ATG12 is a ubiquitin-like protein that acts in autophagy. The site studied here combined a short helix, with strands and loops alongside it, and offered both hydrophobic and polar side chains. The binder was a nanobody, numbered sequentially along its chain.

Target sequence: MAETTEKTEVASPTSAEAGSFPQTSDQRKKIDVLLKGAGDAPIMKKKKWAVDPTKKVSWIIEFIRKYIKCEPHESLFLYVNQSFAPSPDQEMQNLYECFGSDGKLILHYCKTQAWG

Starting nanobody: QVQLVESGGGLVQAGGSLRLSCAASESTSRMKAMGWFRQAPGPEREFVATITWRSGGTYYRNSVKGRFTISRDNAKNTVYLQMNNMKPEDTAVYYCAAFLPNLEDPYYLDSYWGQGTQVTVSS

In silico complex, binder last:
């Protein structure tokens, strides 16, 4: 995750909408991700995240594991909108463009396999 | 609401090709994306390919890049998956899916799934 803060102005440090975009010629901007716990997973204190679109699903999974303090032997499952598990090597831009709605991408995490 | 009908599955030898089709029963005015997913015995249903409906952007799982091609015909509400150079590990039930914004809570997508079509790749 690019930024860990969640205050009103949290994920947009440079904030200038006409300002600099940190990236290549495609002018990528952070994507808004909502992380929701399901089943027996601990509820994250911060659920809304601005994420670099080039991050992969595997990075998000590891971030969540550290944030909720998963033990090394515990499984963590991630689902797009409670519909399917994305591939670990997919980029967040891919998920956002296909499965984002109304400016947000919703991902659910849980410690037990819920889909499949 | 949205009904999806897959076709084109079957048996193929390794190295062969198959083309899957999936027709949706409804207008595409709200359609965000369509895609193909697969489920082999035991494993979870896995992403294969998606296409954004209006823009036509395509996305693939890495293991099928260069071998599979997703395409769409917006006039027929149909998505296709051309599968070339098939491998035994491609053996699975392939599901078509459609994703539309939920009318009551626009942050969610409703997902609609077909019944699945078996694809078997023999060595």
């Amino acid at each position: 995750m690019a930024e860990t803060t969640e205050k009103t102005e949290v994920a947009s440090p440079t904030s200038a909408e006409a300002g600099s975009f940190p990236q290549t010629s495609d002018q990528r901007k952070k994507i808004d991700v909502l992380l929701k716990g399901a089943g027996d997973a601990p509820i994250m204190k911060k659920k809304k995240w601005a994420v670099d679109p080039t991050k992969k699903v595997s990075w998000i999974i590891e971030f969540i594991r550290k944030y909720i303090k998963c033990e090394p032997h515990e499984s963590l499952f991630l689902y797009v909108n409670q519909s399917f598990a994305p591939s670990p090597d997919q980029e967040m831009q891919n998920l956002y463009e296909c499965f984002g709605s109304d400016g947000k991408l919703i991902l659910h995490y849980c410690k037990t396999q819920a889909w499949g | 609401q949205v009904q999806l009908v897959e076709s084109g599955g079957g048996l193929v030898q390794a190295g062969g090709s198959l083309r899957l089709s999936c027709a949706a029963s409804e207008s595409t005015s709200r359609m965000k994306a369509m895609g193909w997913f697969r489920q082999a015995p035991g494993p979870e249903r896995e992403f294969v390919a998606t296409i954004t409906w209006r823009s036509g952007g395509t996305y693939y799982r890495n293991s099928v890049k260069g071998r599979f091609t997703i395409s769409r015909d917006n006039a027929k509400n149909t998505v296709y998956l051309q599968m070339n150079n098939m491998k035994p590990e491609d053996t699975a039930v392939y599901y078509c899916a459609a994703f539309l914004p939920n009318l009551e809570d626009p942050y969610y997508l409703d997902s609609y799934w077909g019944q699945g079509t078996q694809v078997t790749v023999s060595s």

The target's helix carried Asn94, Glu97, Cys98 and Phe99, its strands Lys36, Phe84 and Ile106, and a loop Gly100, Ser101, Asp102 and Lys104. All structures and binding outcomes described here were computed, not measured. Each mutant of the binder was made from, and compared with, the reference: the best design up to that point, initially the starting nanobody.

## Mutant 1: Tyr59Arg

Tyr59Arg made predicted binding much worse. In CDR2, Tyr59 had rested against the target's Asn94, Glu97 and Cys98 and hydrogen-bonded to Glu97. Arginine might have paired with that glutamate, but no reliable pose emerged, suggesting that charge could not substitute for the ring.

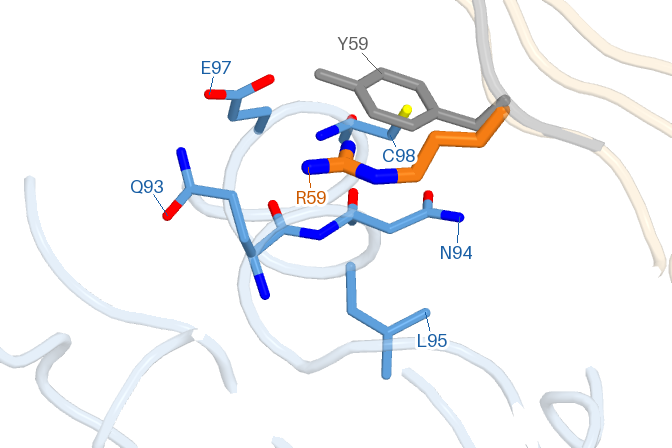
Tyr59Arg overlaid on the reference pose near target Asn94, Glu97 and Cys98, with the old side chain gray, the new one orange and target residues blue. Only one of the repeated predictions is pictured each time, with dashes for its possible hydrogen bonds; the text counts only contacts that most of the models share.

## Mutant 2: Tyr59His and Ser111Asn

Together, Tyr59His and Ser111Asn were a predicted downgrade. His59 hydrogen-bonded to the target's Asn94 and Glu97 but no longer packed against Glu97. In CDR3, Asn111 kept serine's bond to target Ser83 and added one to Asn81. Extra hydrogen bonds brought no net benefit, perhaps because polar groups must shed water to form them.

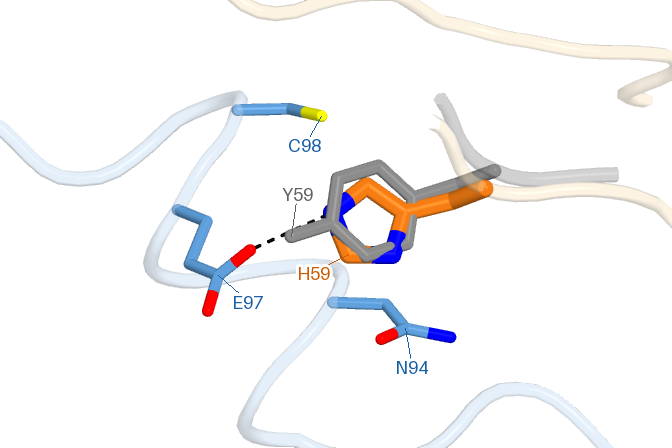
Tyr59His beside target Asn94, Glu97 and Cys98.

## Mutant 3: Thr52Met

Modelled engagement by the Thr52Met variant persisted essentially unchanged. Methionine lay against the target's Glu97 and Cys98, as threonine had, so this CDR2 position seemed to tolerate a longer nonpolar chain. The reference was retained.

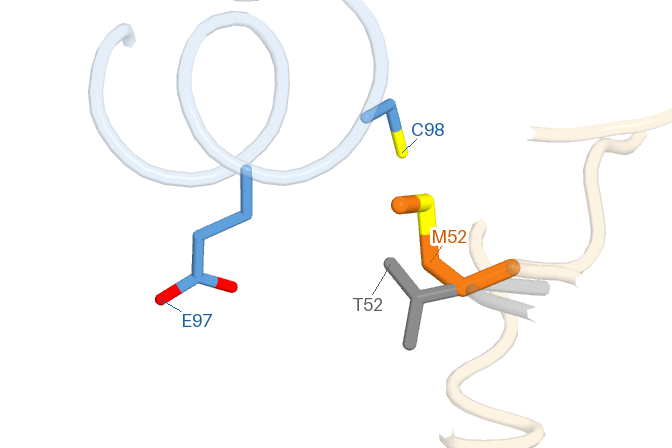
Thr52Met beside target Glu97 and Cys98.

## Mutant 4: Tyr59Ser

The expected effect of Tyr59Ser was weaker binding. The complex could not be placed with confidence. Serine kept a hydroxyl but probably lacked the reach and surface to cover the target's helix as tyrosine had.

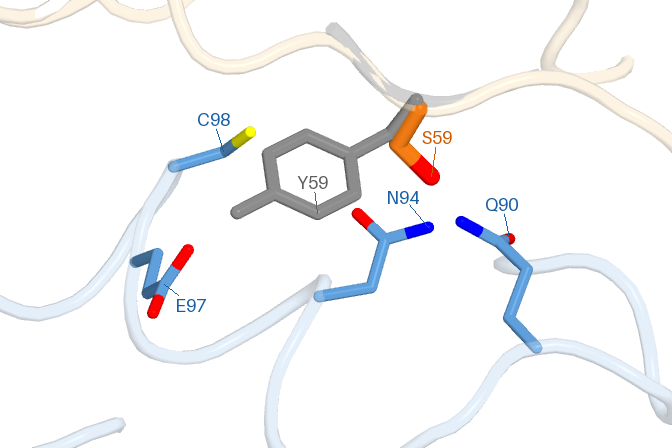
Tyr59Ser overlaid on the reference pose near target Asn94, Glu97 and Cys98.

## Mutant 5: Lys32Arg and Tyr107Phe

As a result of Lys32Arg and Tyr107Phe, predicted affinity fell. Lys32, in CDR1, had touched the target's Cys98 and hydrogen-bonded to the backbone of Glu97 and Gly100, at the helix end. Tyr107, in CDR3, had leaned on target Asp102 and Lys104. Both mutations were conservative, yet the pose became uncertain, and neither could be singled out.

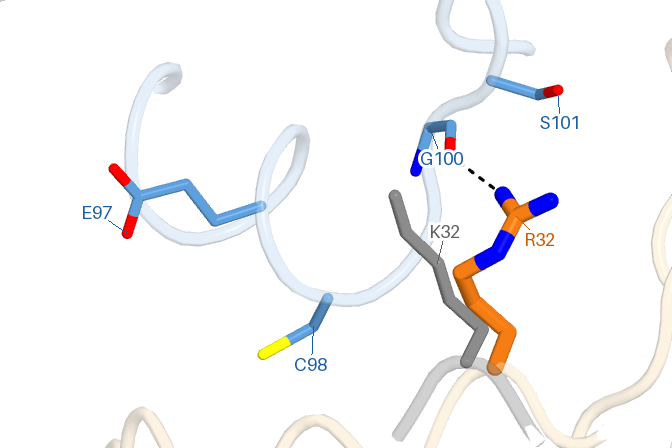
Lys32Arg near target Glu97, Cys98 and Gly100.

## Mutant 6: Pro101Tyr and Tyr107Ile

With Pro101Tyr and Tyr107Ile, predicted binding improved. In CDR3, Tyr101 settled against the target's Ser101, which proline had only grazed. Ile107 kept the contact with target Asp102 and exchanged Lys104 for Ile106, a plausible hydrophobic match. The pair entered the new reference.

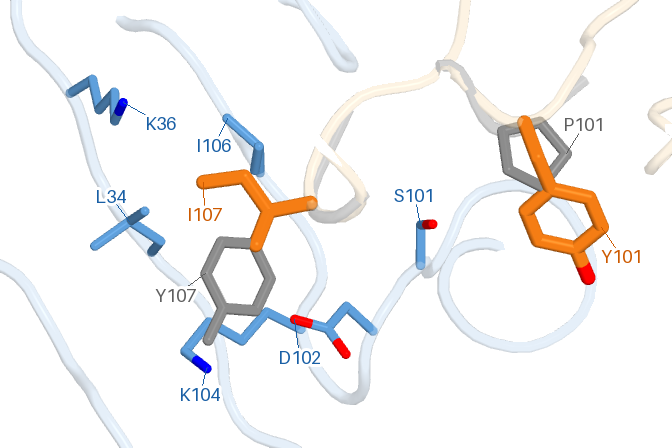
Tyr107Ile and Pro101Tyr near target Ser101, Asp102, Lys104 and Ile106.

## Mutant 7: Tyr59Pro

Tyr59Pro made the nanobody bind worse in the model. Proline still met the target's Asn94, Glu97 and Cys98, but the binder's Thr50 lost target Phe99, and its own Phe99 lost target Phe84. The smaller, rigid residue may have shifted the interface, at a cost that new hydrogen bonds nearby did not repay.

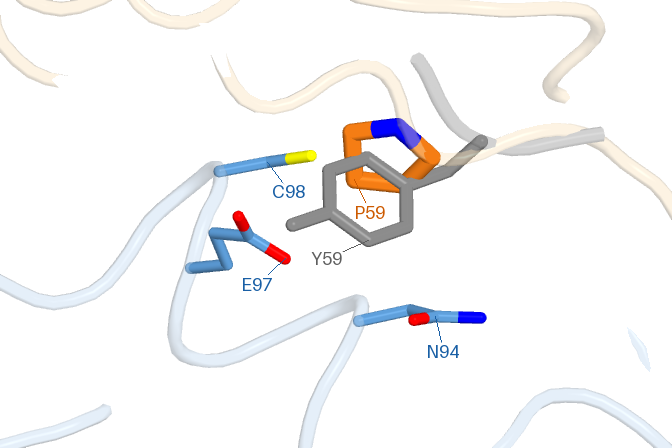
Tyr59Pro beside target Asn94, Glu97 and Cys98.

## Mutant 8: Thr52Leu

Thr52Leu was a predicted upgrade. Threonine had packed against the target's Cys98, whereas leucine only brushed Glu97 and Cys98. The benefit was probably indirect: the binder's framework residues Phe37 and Phe47 both gained contact with target Phe99, and Phe47 also reached Phe84. Leu52 was carried forward.

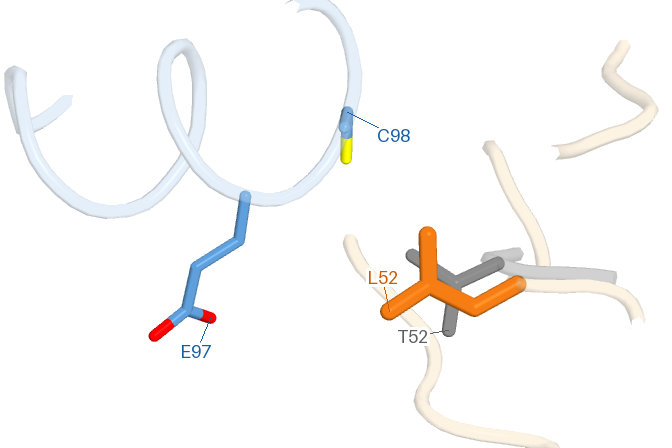
Thr52Leu beside target Glu97 and Cys98.

## Mutant 9: Ala33Arg and Pro106Ile

Modelled engagement by the Ala33Arg and Pro106Ile variant waned sharply. Ala33, in CDR1, had just reached the target's Cys98. Pro106, in CDR3, had touched target Asp102 and bonded through its backbone to Ser101. No dependable pose remained; crowding by arginine or loosening of the loop could each have contributed.

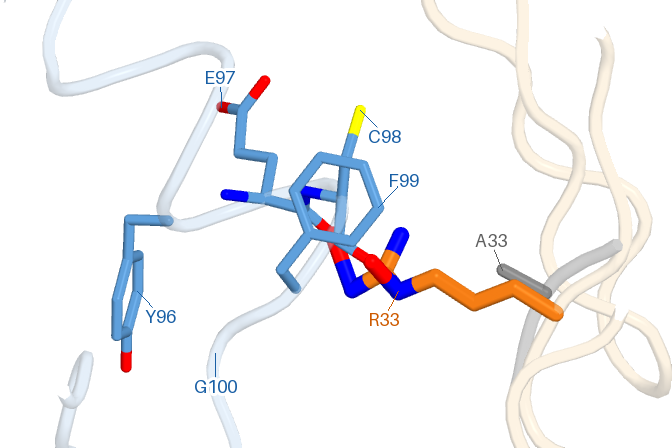
Ala33Arg near target Glu97, Cys98 and Phe99.

## Mutant 10: Lys32Asn

The expected effect of Lys32Asn was far weaker binding. The model found no convincing pose. Helix ends of this kind expose backbone carbonyls that welcome a positive charge, and the short, neutral asparagine presumably could not replace lysine's bonds to the target's Glu97 and Gly100.

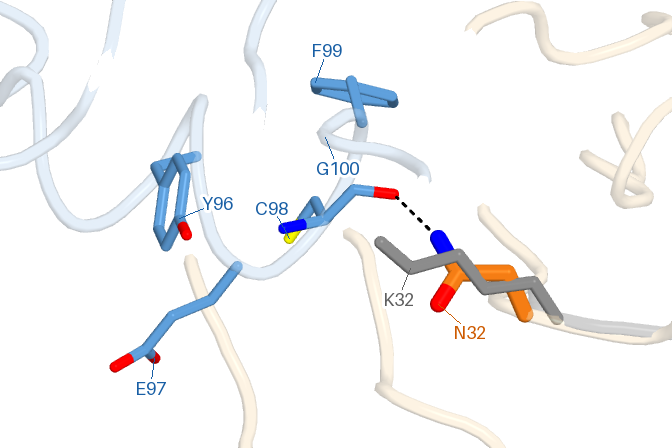
Lys32Asn near target Glu97, Cys98 and Gly100.

## Mutant 11: Leu52Asn and Ile107Tyr

With Leu52Asn and Ile107Tyr, much predicted affinity was lost. Asn52 bonded to the backbone of target Glu97, while the binder's Lys32 lost its own bond there, hinting at competition. Tyr107 traded target Asp102 for Lys104, and the binder's Phe37 and Phe47 both left target Phe99.

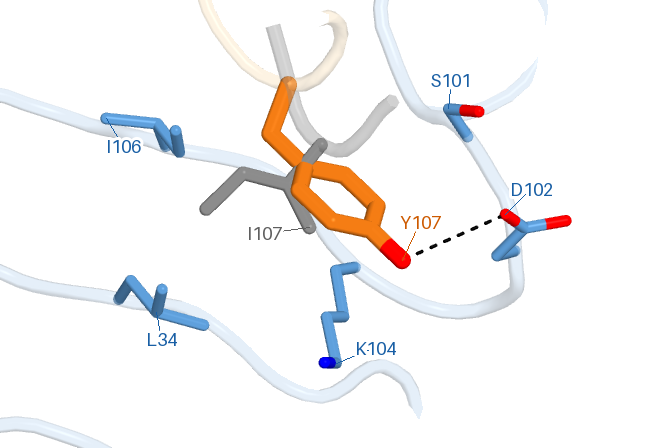
Ile107Tyr near target Asp102, Lys104 and Ile106.

## Mutant 12: Leu52Lys and Tyr59His

Predicted binding with Leu52Lys and Tyr59His worsened greatly. Lys52 scarcely reached the target's Glu97 and formed no salt bridge. His59 kept tyrosine's contacts and added a bond to target Asn94, but the binder's Phe47 withdrew from target Phe84 and Phe99. As in the preceding mutant, a polar residue at 52 accompanied poorer aromatic packing by the framework, though it was not tested alone.

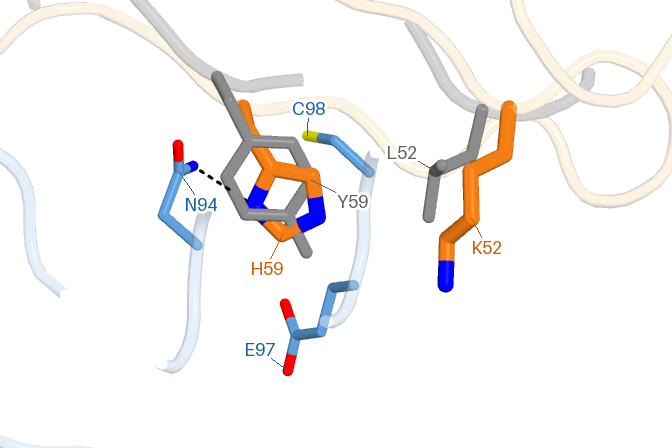
Tyr59His and Leu52Lys near target Asn94, Glu97 and Cys98.

## Mutant 13: Met31Leu and Ala33Pro

Met31Leu and Ala33Pro made the modelled binding better. Position 31 had no lasting target contact with either side chain. Pro33 packed against the target's Phe99, where alanine had merely skimmed Cys98, and may also have stiffened CDR1. The binder's Arg45 and Phe99 gained contact with target Phe84. Both mutations joined the reference, their separate shares unknown.

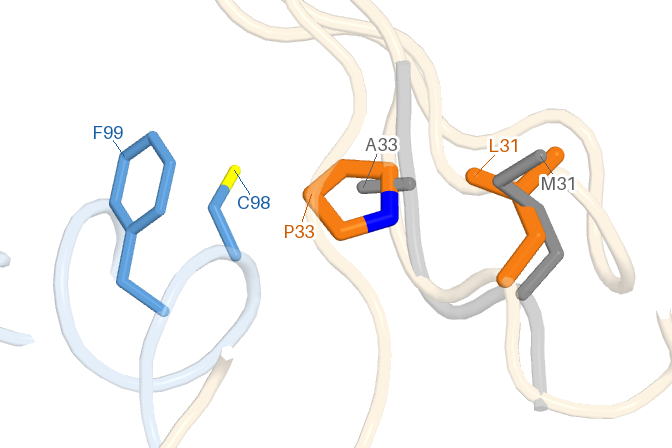
Ala33Pro and Met31Leu, with target Cys98 and Phe99.

## Mutant 14: Ile107Tyr

Ile107Tyr alone amounted to a predicted downgrade. Tyrosine kept the target's Asp102 and Ile106 and added Lys104, but the binder's Phe99 and Ser111 lost target Asn81, and its Arg45 lost Phe84. The bulky ring may have displaced CDR3. This supported a real contribution from isoleucine in mutant 6.

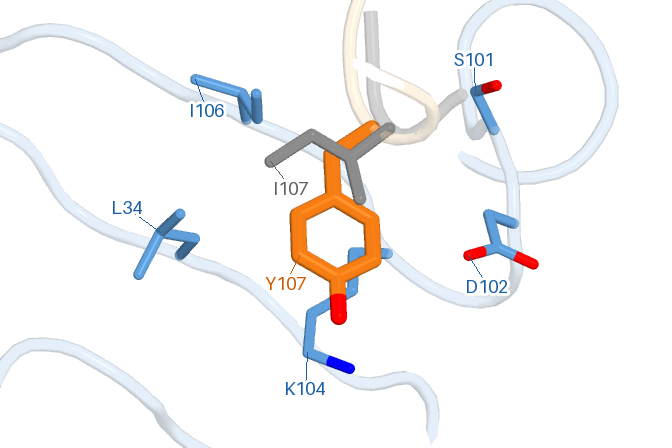
Ile107Tyr beside target Asp102, Lys104 and Ile106.

## Mutant 15: Lys32Leu and Phe99Met

Computed engagement by the Lys32Leu and Phe99Met variant dropped steeply. No trustworthy pose was obtained. Leucine's side chain could not hydrogen-bond to the target's helix end, and methionine removed the CDR3 ring that had rested on target Asn81, Phe84 and Phe99. Either loss might have been decisive.

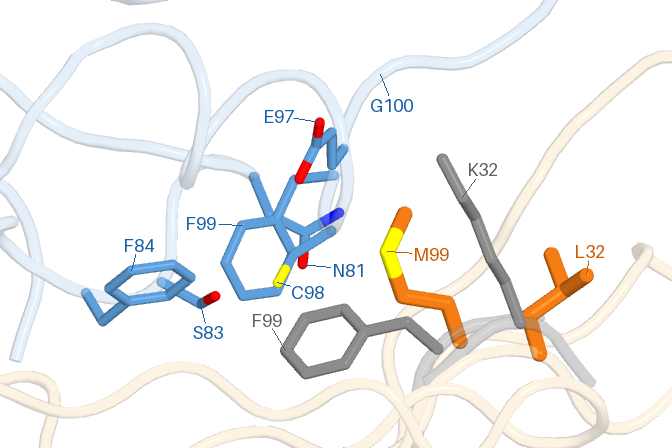
Phe99Met and Lys32Leu overlaid on the reference pose near target Asn81, Phe84, Glu97, Phe99 and Gly100.

## Mutant 16: Tyr101His and Ile107Asn

The likely effect of Tyr101His and Ile107Asn, as modelled, was weaker binding. His101 replaced packing on the target's Ser101 with a hydrogen bond. Asn107 bonded to target Lys104 but abandoned Asp102 and Ile106. Exposed polar bonds seemed a poor exchange for close packing.

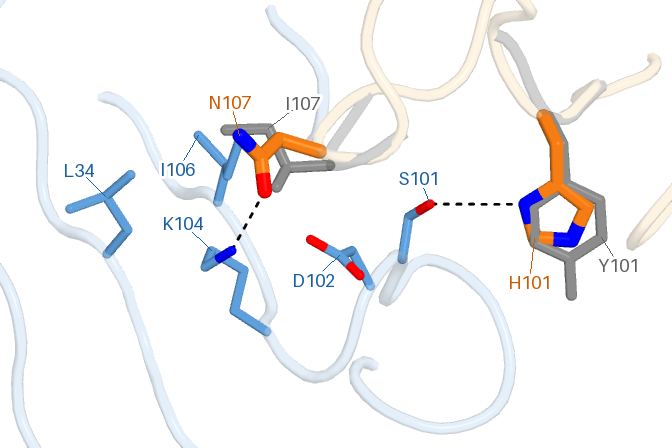
Ile107Asn and Tyr101His near target Ser101, Asp102, Lys104 and Ile106.

## Mutant 17: Tyr59Val and Tyr101Leu

As a result of Tyr59Val and Tyr101Leu, predicted affinity declined. Val59 kept the target's Asn94 and Cys98 but lost Glu97, and Leu101 hardly met target Ser101. The binder's Lys32 also lost its hold on target Glu97 and Cys98. The smaller aliphatic chains apparently covered less than the rings had.

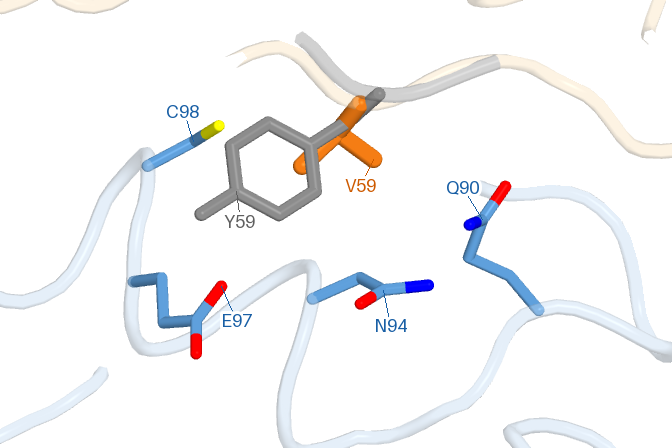
Tyr59Val beside target Asn94, Glu97 and Cys98.

## The resulting design

The best design overall was mutant 13, which carried Met31Leu, Ala33Pro, Thr52Leu, Pro101Tyr and Tyr107Ile. It was predicted to bind far better than the starting nanobody, with a confidently modelled interface.

Final nanobody: QVQLVESGGGLVQAGGSLRLSCAASESTSRLKPMGWFRQAPGPEREFVATILWRSGGTYYRNSVKGRFTISRDNAKNTVYLQMNNMKPEDTAVYYCAAFLYNLEDPIYLDSYWGQGTQVTVSS

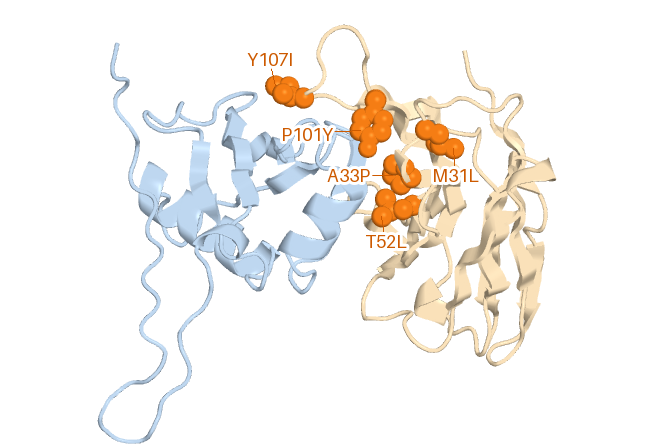
The whole final complex, with the target pale blue, the binder pale orange and side chains that differ from the start as orange spheres.

## What the predictions favored

At the target's helix, the predictions favored Tyr59 lying across Asn94, Glu97 and Cys98, and Lys32 bonding to the backbone at the helix end. Every mutant that replaced either fared worse, although several carried a second mutation.

The target's Phe84 and Phe99 formed a hydrophobic center, best met by the binder's aromatic Phe37, Phe47 and Phe99, with compact Pro33 at the edge. Leucine was preferred at binder position 52, apparently for its effect on this packing.

Along the target's loop and strands, the favored CDR3 placed Tyr101 on Ser101, Pro106 on Asp102 and the branched, nonpolar Ile107 against Ile106. The binder's Tyr108 and the backbone of its Leu109, both left unmutated, supplied hydrogen bonds to target Lys36 and Asn81.

The predictions argued against tyrosine at binder position 107 and, on the evidence of double mutants only, against arginine at 33 and polar replacements for Leu52 or Ile107. More generally, they disfavored gaining a hydrogen bond at the expense of packing.